The target is a bacterial glycosyltransferase involved in cell wall biosynthesis, from Microbacterium endophyticum; the sequence shown may be one domain of it. Enzymes of this family transfer sugar units onto other molecules.

The site combines a greasy strand (Val32, Val33, Val34) with helix residues, among them Ala22, Ala26, Ala27, Trp43 and Trp53. Acidic residues lie around it: Glu17, Asp23, Glu29 and Glu49.

Target sequence: MSYLQALSAGVPTIALEGNAVADDVAAHETGVVVSDLAQVNDWLSREDEVQHWGAHARQRFEHAFSKEAWLLRITQVYKELVP

The binder is a nanobody, numbered here sequentially along its chain. Two of its loops, CDR2 and CDR3, meet the target at the start. In CDR2, Ser55 touches the target's Glu29, and Arg57 pairs with Glu49. In CDR3, Arg101 pairs with Glu17, while Val102, Leu103, Thr104 and Ile105 cover the strand and its neighbors.

Starting binder sequence: QVQLQESGGGLVQAGGSLTLSCAVSGLTSSIKRMGWFRQAPGKEREFVAAILSGSGRTYYTDSVKGRFTISRDNAKNTVFLQMNSLKPEDTAVYYCAASDRVLTIGYYDEENYGYWGQGTQVTVSS

Predicted complex (target, then binder):
């Protein structure tokens, strides 16, 4: 499942330190960033944290990608109207 | 390349309040989280509180929840620990710590912090 797919579904992302999405995950609380995948088991049992990350994943998608997708589409419409 | 300097420690009566400050200098843009730890005489250093730079989310050890508040002022590169309803068992040397790692877990583990201040003494008399 890609990062964008996880965000749109409200599913928390698990990222290793150094992964390309790790900075975005940490900054927007869309999941966890770990140094070792073994660390994940401790956090997955924390129901309140999982709900928190999932809600933030959905918010990140709606605010960043819905807005960007709309801007991209409106720009393309203007290009089609001009010759 | 990051330097931390604590201030605000001192002697206070039980039930009183103190605000600790941690001035951060150097390559401050690399800092991903800040934390406070404390060490009472004869005990190991223990986690008190942490704040993540990106989200601003805060964490506390159970014994201080509701009494202590960690916060930061990004404009001044300063992290605070507001300590209310102080008890004699809060007596310790308090250390400011910082990490440049992107990790969102292990905020309670001192091994994940690469930068440390020299500590400030807090003494709570009964």
């Amino acid at each position: 499942m890609s990062y964008l797919q996880a965000l749109s579904a409200g599913v928390p992302t698990i990222a290793l330190e150094g992964n390309a999405v790790a900075d975005d995950v940490a900054a927007h609380e869309t999941g966890v960033v770990v140094s070792d995948l073994a660390q994940v088991n401790d956090w997955l049992s924390r129901e309140d944290e999982v709900q928190h990350w999932g809600a933030h994943a959905r918010q990140r998608f709606e605010h960043a990608f819905s807005k960007e997708a709309w801007l991209l589409r409106i720009t393309q419409v203007y290009k089609e109207l001009v010759p | 390349q990051v330097q931390l300097q604590e201030s605000g420690g001192g002697l206070v009566q039980a039930g009183g309040s103190l605000t600790l400050s941690c001035a951060v200098s150097g390559l401050t843009s690399s800092i991903k989280r800040m934390g406070w730890f404390r060490q009472a005489p004869g005990k190991e250093r223990e986690f008190v509180a942490a704040i993540l730079s990106g989200s601003g989310r805060t964490y506390y050890t159970d014994s201080v929840k509701g009494r202590f508040t960690i916060s930061r002022d990004n404009a001044k590169n300063t992290v605070f620990l507001q300590m209310n309803s102080l008890k004699p068992e809060d007596t310790a040397v308090y250390y400011c710590a910082a990490s440049d790692r992107v990790l969102t877990i292990g905020y309670y583990d001192e091994e994940n912090y690469g930068y440390w201040g020299q500590g400030t003494q807090v003494t709570v008399s009964s």

Structures and binding outcomes alike are computed here; nothing has been measured in a laboratory. Each round changes the working design, meaning the best one so far, and compares the result with it.

## Round 1: positions 52 and 106

Can you tell me, please, whether predicted binding to the target gets worse or better with the Leu52→Gln/Gly106→Val variant?

Result: Better, most likely, and by a large margin. In CDR3, Gly106 has no steady target contact, whereas Val106 packs against the target's Gln39. Gln52, in CDR2, touches nothing steadily, as Leu52 did before it. The added side chain at 106 may help, but the edits came together. Both are carried forward.

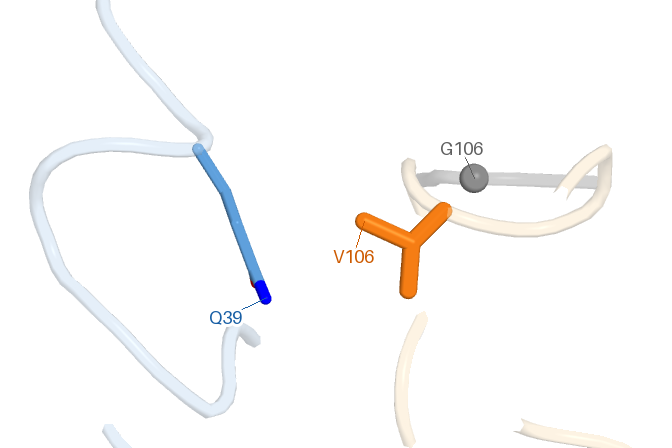
Gly106→Val beside the target's Gln39, with the old side chain in gray, the new one in orange and the target in blue. In every panel, a dashed line is a polar contact in that particular model; the text counts only contacts that most of the models share.

## Round 2: positions 54, 100, 102 and 106

Hypothetically, would Gly54→Leu/Asp100→Thr/Val102→Pro/Val106→Gly make this binder worse at binding the target or better?

Result: Worse, by prediction. Leu54 packs on the target's Ala27, which Gly54 only grazed, and the binder's Lys32 gains a salt bridge with Asp23. Against that, Pro102 gives up Ala22, Asp23 and Val33 for Glu17, and Gly106 loses Gln39. The lost CDR3 packing probably outweighs the gains. The working design stays.

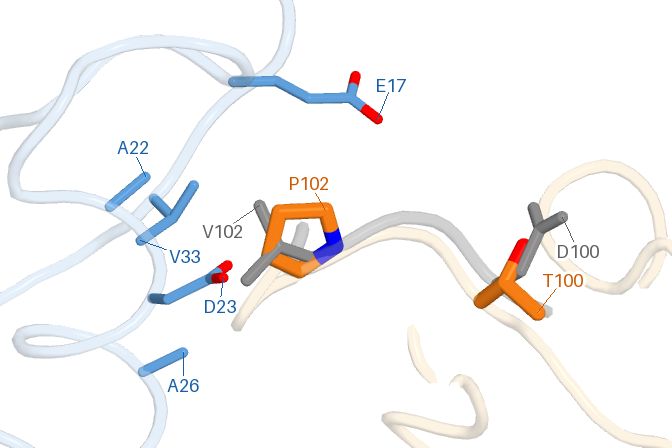
Val102→Pro and Asp100→Thr near the target's Glu17, Ala22, Asp23, Ala26 and Val33.

## Round 3: positions 52 and 54

Does Gln52→Ile/Gly54→Ala leave predicted binding unchanged?

Result: No, it is expected to go down, and steeply. The prediction no longer settles on a placement for the binder, so the new contacts can't be read. Before the edits, Gln52 had no steady contact and Gly54 only brushed Ala27, so the contacts don't explain so large a drop. Neither edit is kept.

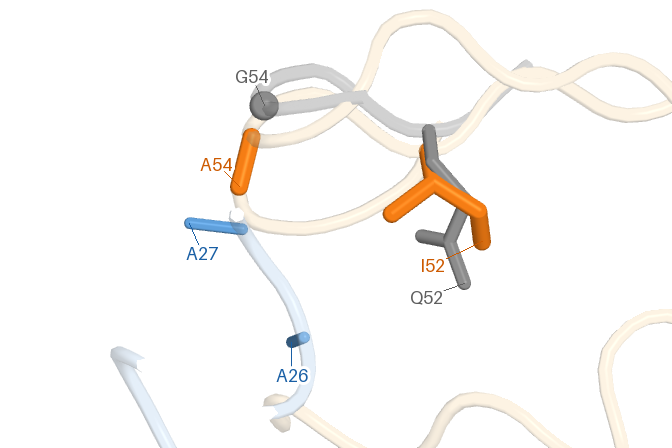
Gly54→Ala and Gln52→Ile near the target's Ala26 and Ala27.

## Round 4: positions 104 and 105

Can you tell me whether predicted binding gets worse or better with Thr104→Tyr/Ile105→Tyr?

Result: Worse, most likely, by a wide margin. Thr104 packs on the target's Ala26 and Val33 and hydrogen-bonds to Val33 through both backbone and side chain. Ile105 packs on Val32, Val34, Gln39 and Trp43. With two tyrosines, no reliable placement emerges. Their bulk may be too much for this stretch, though the pair can't be separated. The working design stands.

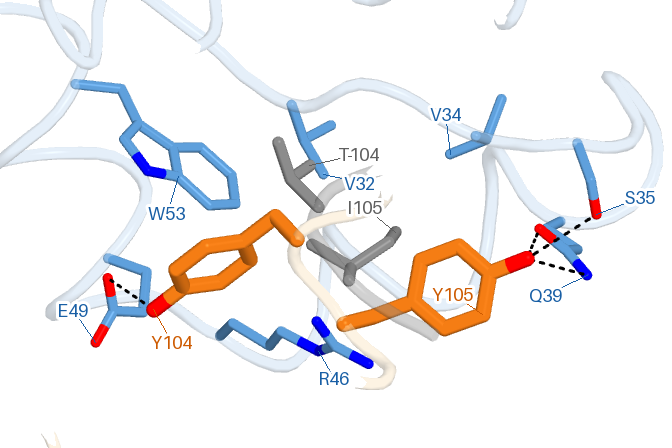
Ile105→Tyr and Thr104→Tyr near target residues including Val32, Val34, Gln39 and Trp53.

## Round 5: positions 55 and 107

Suppose Ser55→Asn/Tyr107→Gln is made: is the binder then worse at binding the target, or better?

Result: Worse, and the predicted loss is large. Ser55 hydrogen-bonds to the target's Glu29 and packs on it, while Tyr107, in CDR3, packs on Trp43. The variant's pose is too uncertain to show what replaces these contacts. Glutamine has no aromatic ring to set against Trp43, which may contribute. Nothing is carried forward.

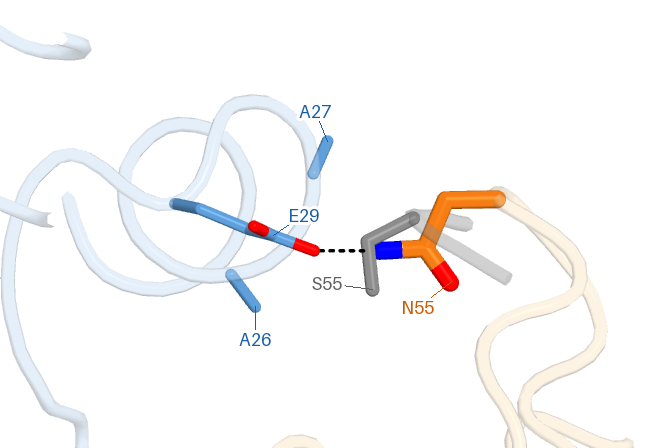
Ser55→Asn near the target's Ala26, Ala27 and Glu29.

## Round 6: positions 54, 57, 105 and 106

Does Gly54→Ile/Arg57→Asn/Ile105→Tyr/Val106→Ser leave predicted binding unchanged?

Result: No, it is predicted to fall sharply, with no dependable pose. Arg57 packs on the target's Glu29 and forms a salt bridge with Glu49; uncharged asparagine can't make that bridge. That is one plausible cause, but Ile105 and Val106 also had target contacts at stake, and the round doesn't divide the blame. The working design is unchanged.

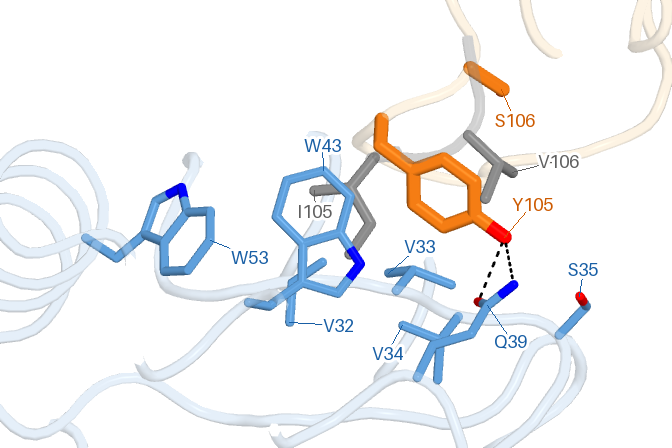
Ile105→Tyr and Val106→Ser near target residues including Val32, Val34, Gln39 and Trp43.

## Round 7: positions 54, 100, 102 and 106

Would you expect predicted binding to get worse or better with Gly54→Ile/Asp100→Thr/Val102→Ile/Val106→Gly?

Result: Worse, most likely. Ile54 gains packing on the target's Ala27. Ile102 keeps Asp23 and adds Glu17 and Ala26, but leaves Ala22 and Val33. Gly106 drops Gln39, Leu103 drops Val33, and Tyr107 drops Trp43. Losing that much greasy and aromatic packing probably costs more than Ile54 returns. The edits are set aside.

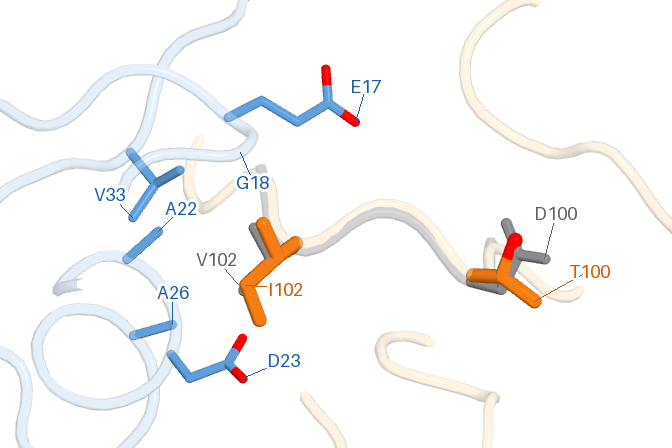
Val102→Ile and Asp100→Thr near target residues including Glu17, Ala22, Asp23, Ala26 and Val33.

## Round 8: positions 55 and 102

Hypothetically, would Ser55→Leu/Val102→Ile make this binder worse at binding the target or better?

Result: Neither, by prediction; the two designs come out about level. Leu55 loses the hydrogen bond to the target's Glu29 but still packs on it. Ile102 keeps all of Val102's partners: Ala22, Asp23 and Val33. Arg101 no longer packs on Glu17. Mostly preserved contacts fit a flat result. With no gain, the working design stays.

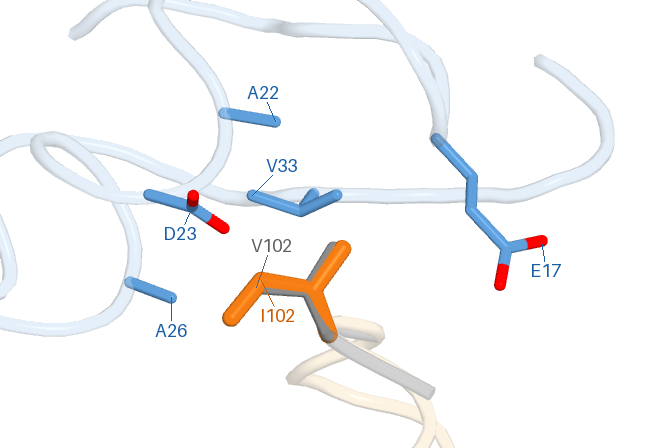
Val102→Ile near the target's Glu17, Ala22, Asp23, Ala26 and Val33.

## Round 9: positions 52, 100, 102 and 103

Does Gln52→Ile/Asp100→Thr/Val102→Pro/Leu103→Ile leave predicted binding unchanged?

Result: No, it is expected to go down a long way, and the binder's placement becomes unreliable. Val102 and Leu103 both pack on the target's Val33, and Leu103 also reaches Glu17, Val34 and Ser35. Changing both may disturb the center of CDR3's contact, but the four edits can't be told apart. None is kept.

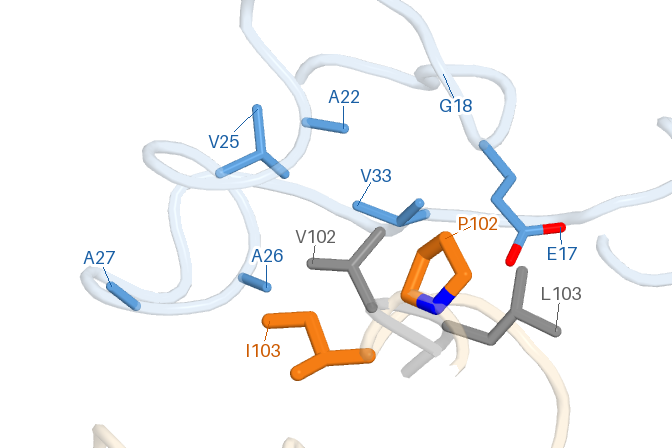
Leu103→Ile and Val102→Pro, laid onto the earlier design's pose, near target residues including Glu17, Ala22, Ala26 and Val33.

## Round 10: positions 54 and 108

Can you say whether predicted binding gets worse or better with Gly54→Leu/Tyr108→Met?

Result: Better, most likely. Leu54 packs on the target's Ala26 and Ala27, where Gly54 only grazed Ala27, and neighboring Ser55 now reaches Ala27 too. Met108 makes just a slight touch on Trp43. A greasy side chain facing two alanines is a likely source of the gain, though the edits arrived together. Both join the working design.

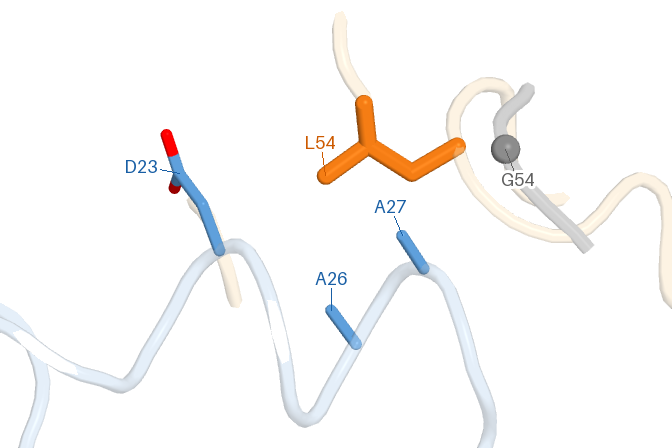
Gly54→Leu near the target's Asp23, Ala26 and Ala27.

## Round 11: positions 54 and 101

With Leu54→Ile/Arg101→Pro, is this binder worse at binding the target, or better?

Result: Worse, by a large predicted margin. Arg101 packs on the target's Glu17 and forms a salt bridge with it; proline has no charge to do so. That loss may matter most, but Leu54's packing on Ala26 and Ala27 was also put at risk, and the variant's own pose is unclear. The working design keeps Leu54 and Arg101.

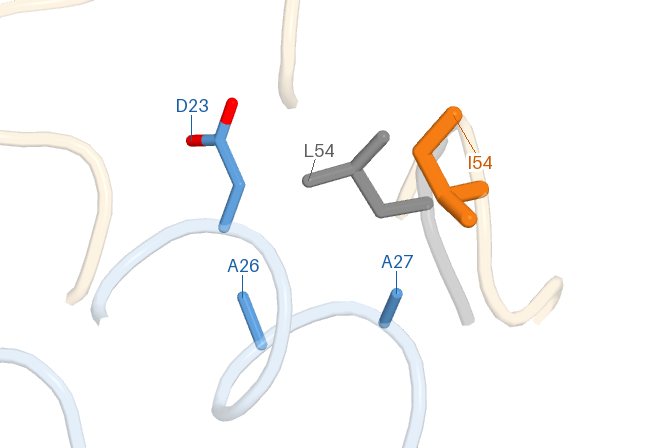
Leu54→Ile, laid onto the earlier design's pose, near the target's Asp23, Ala26 and Ala27.

## Round 12: positions 57 and 101

Does Arg57→Trp/Arg101→Ala leave predicted binding unchanged?

Result: No, it is predicted to drop heavily, without a trustworthy pose. Arg57 forms salt bridges with the target's Glu29 and Glu49, and Arg101 with Glu17. Tryptophan and alanine are both uncharged, so the likely reason is that positive charge facing acidic residues disappears at two places. How the loss divides between them is unknown. Both arginines stay.

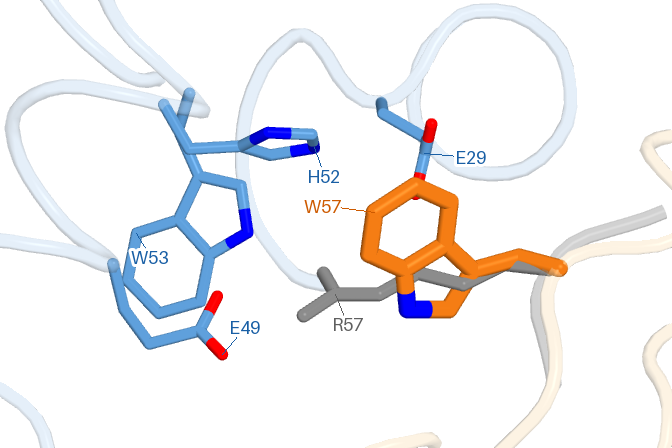
Arg57→Trp, laid onto the earlier design's pose, near the target's Glu29, Glu49, His52 and Trp53.

## Round 13: positions 54, 57, 103 and 105

Which way does predicted binding go, worse or better, with Leu54→Asn/Arg57→Gln/Leu103→Gln/Ile105→Val?

Result: Worse, most likely, and far worse. Ile105 had been packing on the target's Val32, Val34, Val40, Trp43 and Trp53, with Leu103 beside it on the strand. The variant finds no confident placement. Less greasy surface and one less positive charge plausibly add up, but no single edit can be blamed. The working design holds.

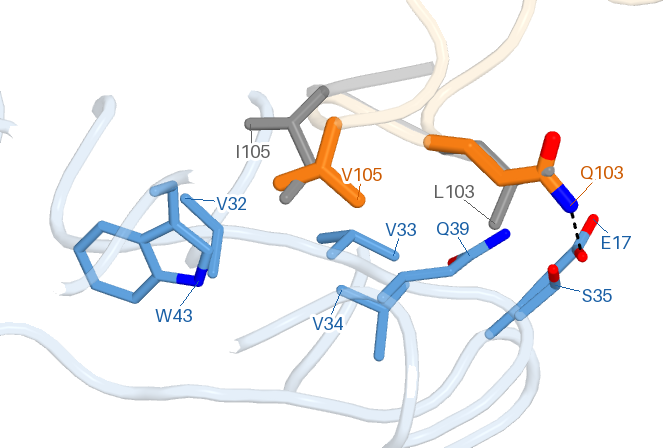
Ile105→Val and Leu103→Gln near target residues including Glu17, Val33, Val34, Gln39 and Trp43.

## Round 14: positions 54, 102, 103 and 106

Hypothetically, would Leu54→Ala/Val102→Ile/Leu103→Ile/Val106→Gly make this binder worse at binding the target or better?

Result: Worse, by prediction. Ala54 keeps the target's Ala27 but loses Ala26. Ile102 and Ile103 both lose Val33, and Gly106 loses Gln39. Ile105 gains Gln39 but gives up Val40 and Trp53. Smaller side chains at 54 and 106 probably leave less to pack with. The edits are dropped.

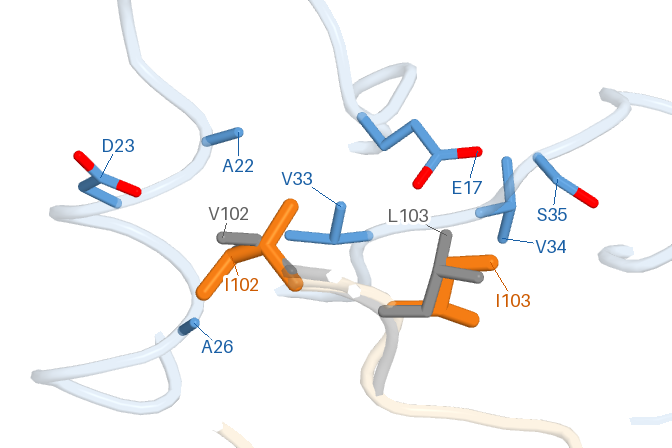
Val102→Ile and Leu103→Ile near target residues including Glu17, Ala22, Ala26, Val33 and Val34.

## Round 15: positions 55, 101, 102 and 103

Does Ser55→Gly/Arg101→Ser/Val102→Arg/Leu103→Asn leave predicted binding unchanged?

Result: No, it is expected to go down. New polar contacts do form: Arg102 bridges to the target's Asp23, Ser101 hydrogen-bonds to Glu17, and Asn103 to Ser35 and Gln39. But Arg101's salt bridge with Glu17 goes, as does all packing on Val33 by 102 and 103. Polar gains seem not to repay those losses. The working design stays.

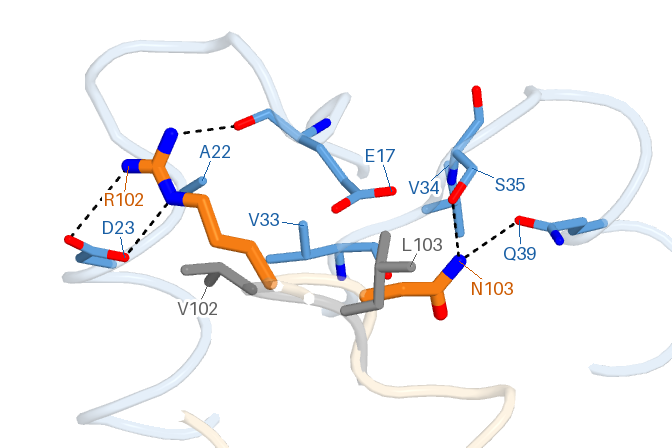
Val102→Arg and Leu103→Asn near target residues including Glu17, Asp23, Val33, Ser35 and Gln39.

## Round 16: positions 29, 34, 100 and 112

Can you tell me whether predicted binding gets worse or better with Ser29→Phe/Met34→Leu/Asp100→Val/Asn112→Thr?

Result: Better, most likely. Yet none of these positions, two in CDR1 and two in CDR3, has a steady target contact before or after, and Leu103 even loses its packing on the target's Val33. The contacts don't explain the gain; an effect within the binder itself is possible but not shown. All four edits are carried forward.

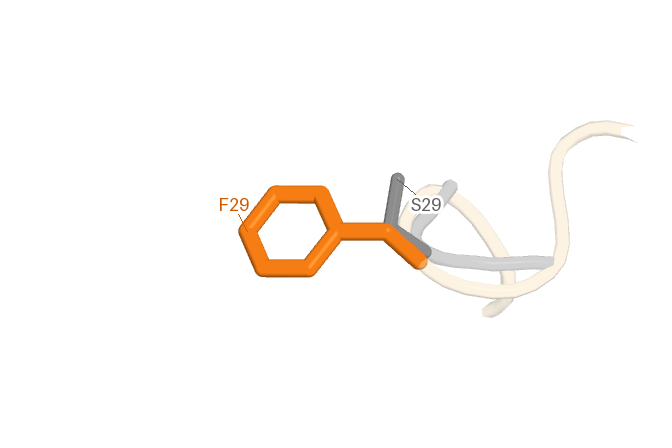
Ser29→Phe, with no target residue close enough to be drawn.

## Round 17: positions 54 and 102

Is the binder worse at binding the target, or better, with Leu54→Met/Val102→Lys?

Result: Worse, by prediction. Met54 keeps all of Leu54's partners: the target's Asp23, Ala26 and Ala27. Lys102 gains a salt bridge with Asp23 and packing on Glu17, but loses Val33, and Arg101 stops packing on Glu17. The new charge apparently doesn't make up for the lost greasy contact. The working design remains as it was.

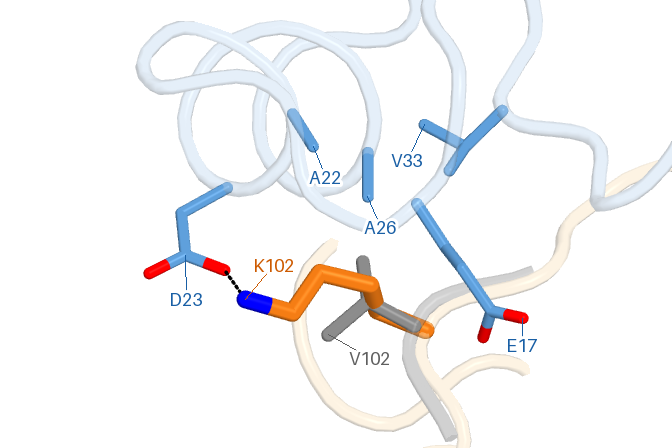
Val102→Lys near the target's Glu17, Ala22, Asp23, Ala26 and Val33.

## The overall best

The best design is the one from Round 16, which also carries the edits kept in Rounds 1 and 10. It is predicted to bind far better than the start, with moderate confidence in its interface.

Final binder sequence: QVQLQESGGGLVQAGGSLTLSCAVSGLTFSIKRLGWFRQAPGKEREFVAAIQSLSGRTYYTDSVKGRFTISRDNAKNTVFLQMNSLKPEDTAVYYCAASVRVLTIVYMDEETYGYWGQGTQVTVSS

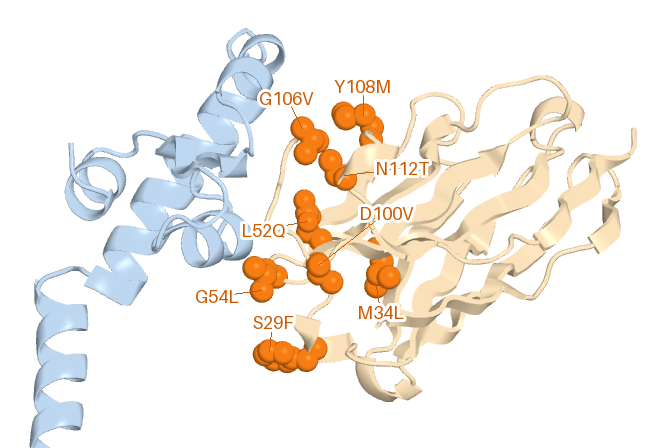
The whole final complex, with the target in pale blue, the binder in pale orange and the side chains that differ from the start as orange spheres.

## What this target wants from a binder

The predictions favor a greasy CDR3 center framed by positive charge. Val102, Leu103 and Ile105 cover the target's strand and nearby helix residues, and Thr104 hydrogen-bonds to Val33. Replacing Leu103, Thr104 or Ile105 never helps here, though always alongside other edits. At 102, isoleucine can break even, while proline, arginine and lysine appear only in losing rounds, even when the charged ones reach Asp23.

At 101 and 57, the predictions favor arginine, facing Glu17 and the Glu29/Glu49 pair. Every uncharged replacement sits in a losing round.

At 54, a leucine against Ala26 and Ala27 looks best, and at 106 a valine against Gln39, though each arrived with a partner edit. Ser55 tolerates leucine; asparagine and glycine there fall in losing rounds. Tyr107 is best left facing Trp43, on the evidence of one mixed round.

What to avoid, then, is trading greasy contact on the strand for polar groups, or removing the arginines. Some gains, like that of Round 16, come from positions that don't touch the target, and their cause stays open.